# Single changes to a nanobody against an M23 family metallopeptidase

A lone tryptophan sits in a loop of the target, an M23 family metallopeptidase from Clostridiaceae, at a site that mixes nonpolar and charged side chains. A nanobody was changed against this target one residue per round, and each variant was compared with the parent sequence, meaning the best design up to that point. All structures and effects on binding were computed, and none was tested by experiment.

Target sequence: MIQPKPQPKKKHRQQKPQQTNAAKSLVLNFNDSTRMTWPVRGNVILDYSMDKTIYFPTLDQYKCNPGVVIQGDVSTPVVAPANAKVQEIGSNEEIGNYVVLNMGNKYTAVCGQLKELKVTANEYVKEGQVLGYIAEPTKYYSVEGANLFFEVTHEDKAIDPLDHMQ

Starting nanobody: EVQLVESGGGLVQPGGSLRLSCAASDYITRFRAMGWYRQAPGKGREFVAAISRDGSTNYADSVKGRFTISRDNSKNTVYLQMNSLRAEDTAVYYCAAKLGRDSDYDYWGQGTQVTVSS

Residues are numbered sequentially along each chain, not by an antibody scheme.

## Round 1: R53F

The change replaced R53 in the binder's CDR2 with phenylalanine. The starting nanobody could not be placed reliably on the target, so the arginine's contacts were unknown. The variant was predicted to bind more weakly than the parent sequence and was dropped. Its placement was also uncertain, leaving the loss unexplained.

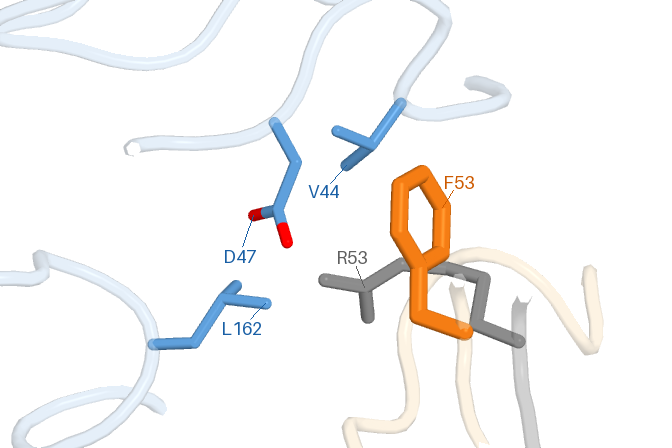
R53F near target V44, D47 and L162, with the old side chain in gray, the new one in orange and target residues in blue. Dashes in these pictures mark polar contacts in a single prediction; the description keeps to bonds found in a majority of the models.

## Round 2: Y27Q

Y27 in CDR1, likewise without assignable contacts, became glutamine. According to the prediction, this made the binder worse at holding the target. No dependable binding mode emerged to show why, and tyrosine stayed.

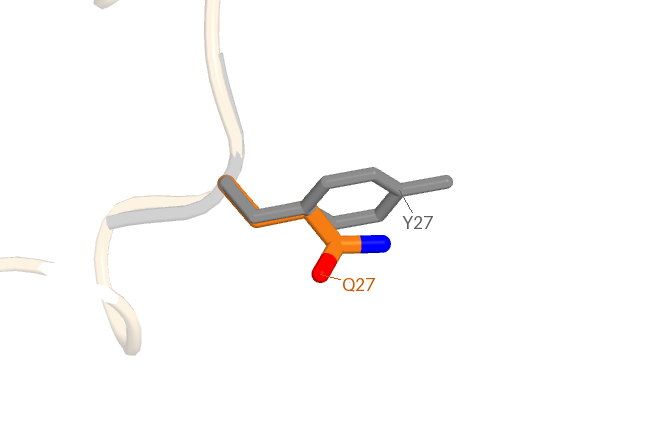
Y27Q, with the old binder laid onto the new pose and no target residue near enough to draw.

## Round 3: R32N

R32 in CDR1, whose partners were also unknown, gave way to the shorter, neutral asparagine. When R32N was introduced, predicted binding improved, and the variant became the parent sequence. The nanobody now had a defined pose, although N32 only grazed target L162. The gain may therefore have come from removing the arginine more than from adding a contact.

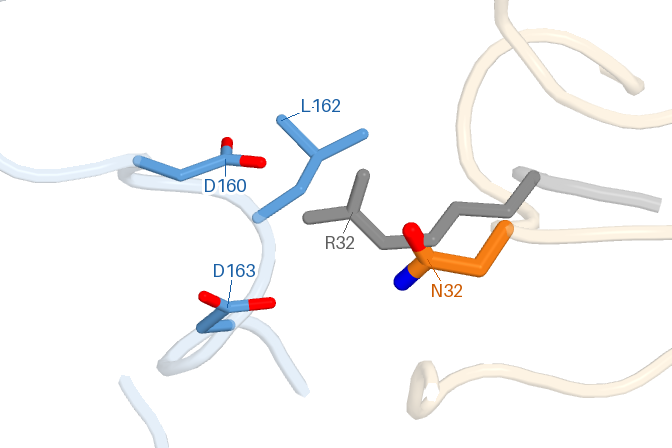
R32N beside target D160, L162 and D163.

## Round 4: D26N

D26 in CDR1 formed a salt bridge with target R41, and asparagine offered a similar shape without the charge. Once the change was made, the modelled interaction was severely undermined, and aspartate was retained. The variant had no reliable placement, suggesting that the negative charge helped to anchor the loop.

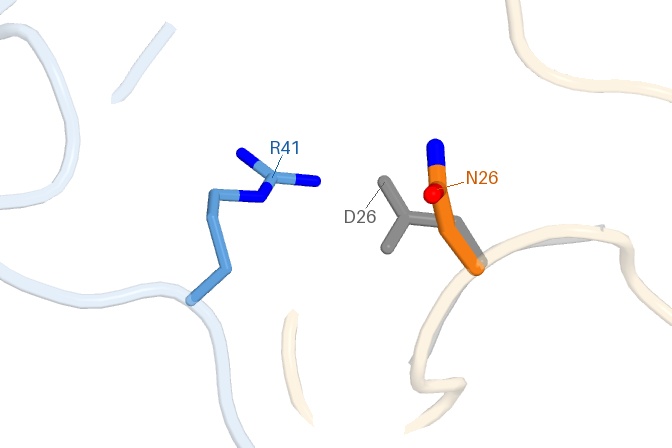
D26N and target R41, with the variant laid onto the earlier pose.

## Round 5: R30Y

R30 in CDR1, changed here to tyrosine, rested against target W38, hydrogen-bonded to the backbone of Q166 and lay near the similarly charged R41. The variant was predicted to bind more tightly, making R30Y/R32N the parent sequence. Y30 nestled against target W38, R41, G42 and V44 and hydrogen-bonded to the G42 backbone. It probably relieved charge repulsion while covering this loop surface with a broad ring.

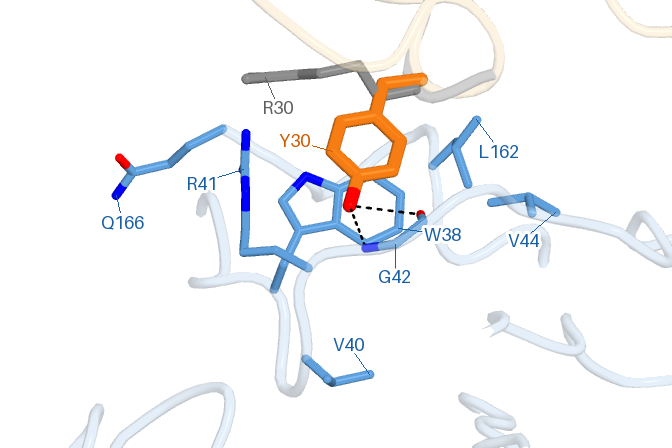
R30Y among target W38, R41, G42, V44 and Q166.

## Round 6: Y27T

Binder Y27, which now lay along target R41, G42 and N43, was changed to threonine. The prediction was a far poorer hold on the target, and the change was rejected. No trustworthy pose remained. Since glutamine had also fared worse here, the flat aromatic ring was plausibly what suited this stretch of loop.

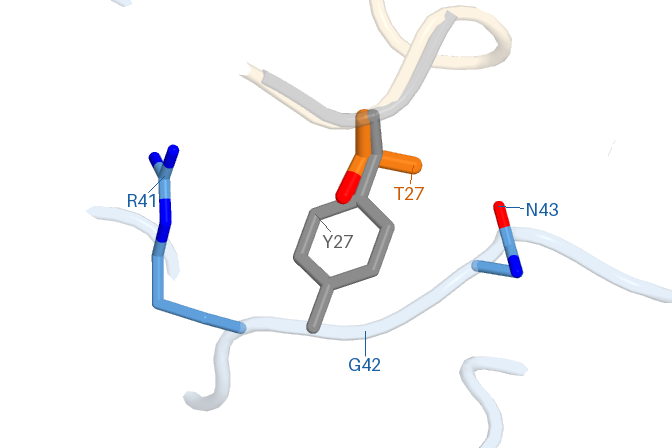
Y27T superposed on the earlier pose, beside target R41, G42 and N43.

## Round 7: T29L

T29 in CDR1 hydrogen-bonded to target N43 and to the backbone of V44, and also packed against V44. When leucine was introduced, computed binding weakened greatly, so threonine stayed. The variant could not be positioned with confidence. Leucine lacks a hydroxyl and is bulkier, and either difference could have been responsible.

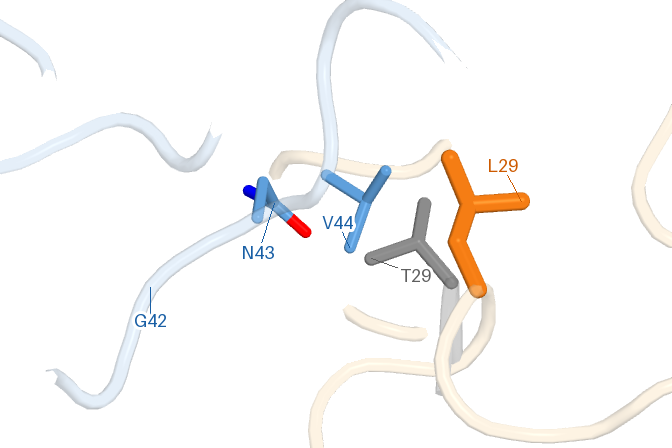
T29L superposed on the earlier pose, beside target G42, N43 and V44.

## Round 8: T29I

The same threonine, bonded to target N43 and V44, was changed to isoleucine, which shares its β-branching. With T29I in place, the predicted interaction was badly undermined, and the variant was discarded. The pose again became uncertain. Both replacements pointed to a need for a small side chain able to form hydrogen bonds.

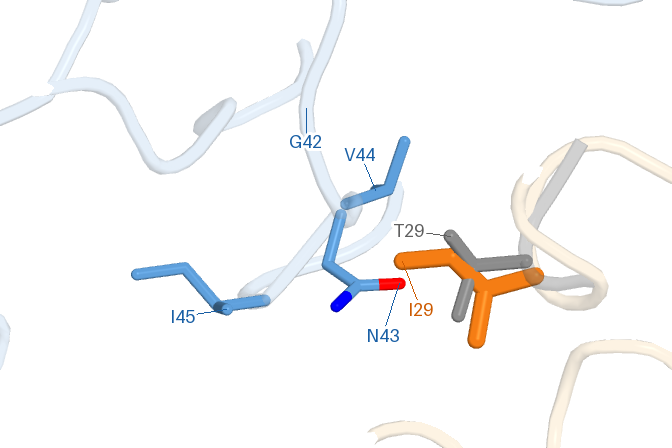
T29I superposed on the earlier pose, beside target G42, N43, V44 and I45.

## Round 9: Y30I

Isoleucine replaced binder Y30, which contacted target W38, R41, G42 and V44. The variant was expected to bind more weakly than the parent sequence and was not kept. I30 still touched W38 and V44 but lost R41 and G42, including the backbone hydrogen bond.

The pose also shifted. Binder L99 gained contact with target L162 and M165, and binder R101 traded its salt bridge with target D160 for one with D51. Binder R53 lost its hold on target D160 and L162. Nonpolar contact alone apparently could not seat the nanobody as tyrosine had.

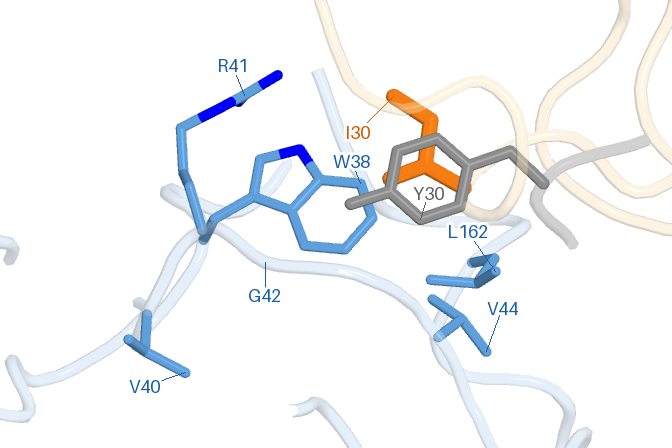
Y30I among target W38, V40, R41, G42, V44 and L162.

## Round 10: D26G

Binder D26, the salt-bridge partner of target R41, was changed to glycine. According to the prediction, the binder became far worse at holding the target, and the parent sequence stood. No clear binding mode survived. Glycine may have loosened the loop, but the loss of charge it shared with D26N was the simpler explanation.

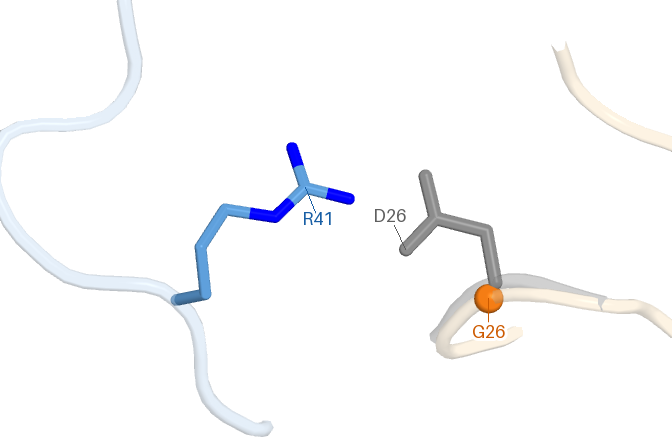
D26G and target R41, with the variant laid onto the earlier pose.

## Round 11: R101H

R101 in CDR3 formed salt bridges with target D160 and D163. When histidine was introduced, predicted binding weakened, and arginine was kept. The nanobody adopted a different pose, in which H101 lay against target T37, E127 and G128, with a hydrogen bond to T37 and a backbone-to-backbone bond with E127. Being shorter and mostly neutral, histidine was probably unable to hold the acidic pair.

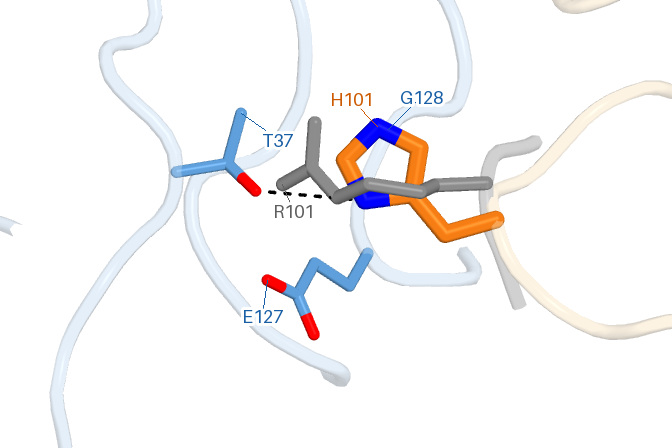
R101H near target T37, E127 and G128, with the old binder laid onto the new pose.

## Round 12: Y30V

Binder Y30, spanning target W38, R41, G42 and V44, was changed to valine. Once this was done, the computed interaction suffered heavily, and the change was set aside. The variant lacked a dependable pose. Valine is smaller than isoleucine and presumably preserved even less of the tyrosine's packing.

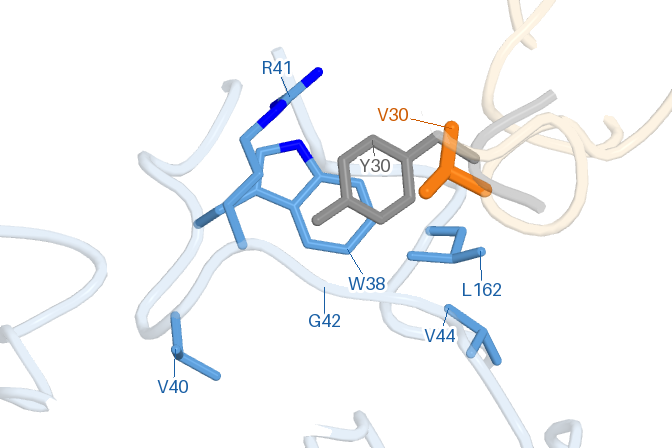
Y30V among target W38, V40, R41, G42, V44 and L162.

## Round 13: L99Q

L99 in CDR3, which only brushed target M165 and Q166, became glutamine. The variant was predicted to bind far more tightly, and R30Y/R32N/L99Q became the parent sequence. Q99 made similarly faint contact with the same residues, so the contacts did not explain the gain. A polar side chain may simply have suited the edge of the interface better.

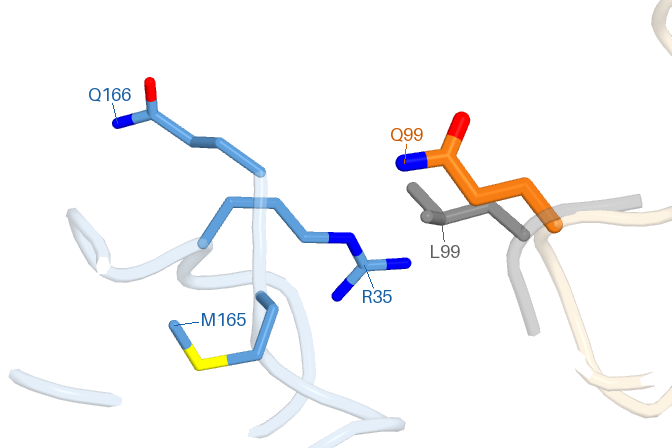
L99Q near target R35, M165 and Q166.

## Round 14: D54W

Tryptophan replaced D54 in CDR2, which leaned on target K52 and formed a salt bridge with it. The prediction showed a much poorer grip on the target, and aspartate stayed. The variant could not be placed reliably. The lost charge pair, the added bulk or both may have been the cause.

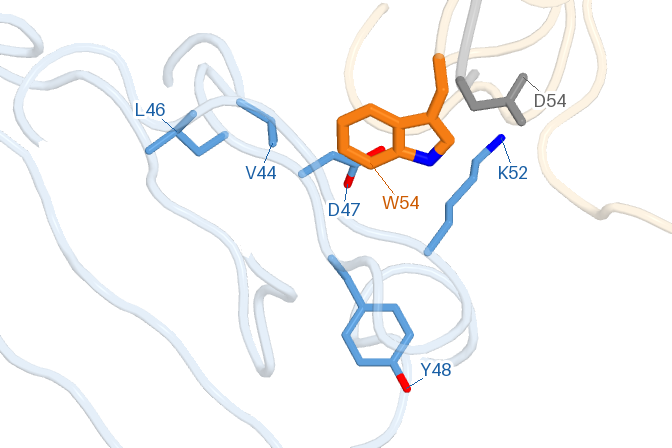
D54W superposed on the earlier pose, near target D47, Y48 and K52.

## Round 15: R53K

Binder R53 now packed against target D47 and L162 and formed salt bridges with D47 and D160. When lysine was introduced, modelled binding weakened sharply, and the change was rejected. The pose shifted, and K53 had no consistent partner. Positive charge alone seemed insufficient, perhaps because bridging both aspartates required arginine's longer reach and broad guanidinium group.

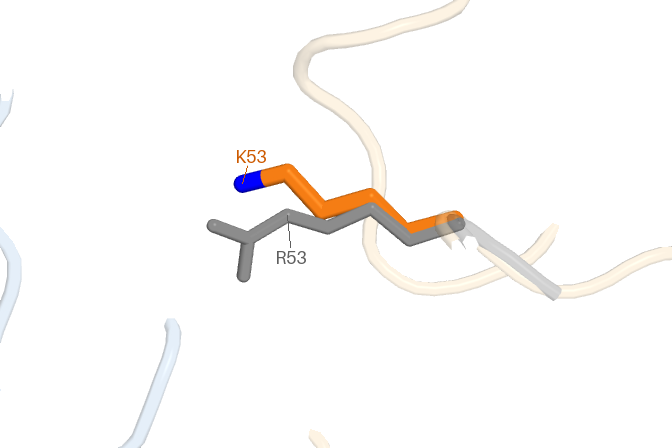
R53K, with the old binder laid onto the new pose and no target residue near enough to draw.

## Round 16: N32R

Binder N32, in marginal contact with target L162, was returned to the original arginine. Once the reversal was made, the predicted interaction was undermined, so asparagine remained. R32 packed against target L162 and formed a salt bridge with D163. Binder R101 gained packing against D163 but lost its salt bridge to D160, and framework N73 lost its backbone hydrogen bond to target N43. In line with round 3, arginine here appeared to disturb more than it contributed, possibly by competing with R101 for the acidic patch.

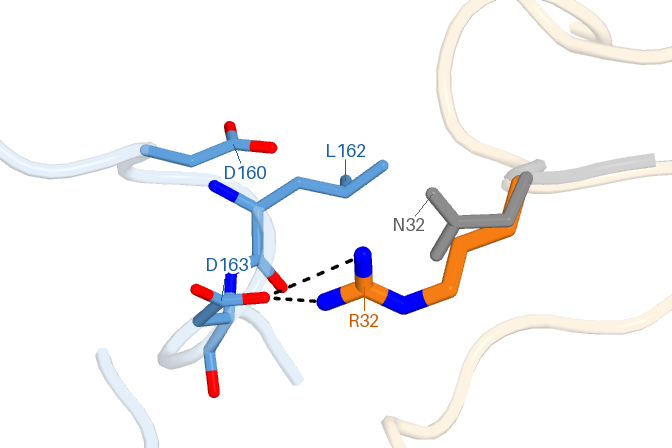
N32R beside target D160, L162 and D163.

## The R30Y/R32N/L99Q design

The best design overall carried R30Y/R32N/L99Q. It had a confidently modelled interface and was predicted to bind far better than the starting nanobody.

Final sequence: EVQLVESGGGLVQPGGSLRLSCAASDYITYFNAMGWYRQAPGKGREFVAAISRDGSTNYADSVKGRFTISRDNSKNTVYLQMNSLRAEDTAVYYCAAKQGRDSDYDYWGQGTQVTVSS

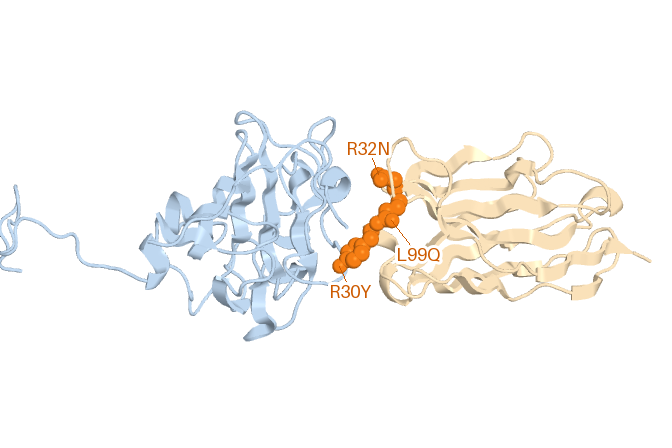
The final complex, with the target in pale blue, the binder in pale orange and the side chains changed by R30Y/R32N/L99Q as orange spheres.

The predictions favored a CDR1 fitted closely to the target loop from W38 to V44. This meant a negative charge at binder position 26 facing target R41, an aromatic ring at 27, a small hydrogen-bonding threonine at 29, and a tyrosine at 30 that both packed and bonded to the target backbone. Framework N73 added a backbone hydrogen bond to the same loop. Charge pairs carried the rest of the interface, with binder R53 meeting target D47 and D160, binder D54 meeting K52, and binder R101 meeting D160 and D163.

At the peripheral binder positions 32 and 99, neutral amides were preferred, although they made little contact. The predictions argued against arginine at 30 or 32, aliphatic replacements at 29 or 30, loss of the ring at 27 and changes that removed a paired charge. They also disfavored lysine at 53, conservative as that substitution looked.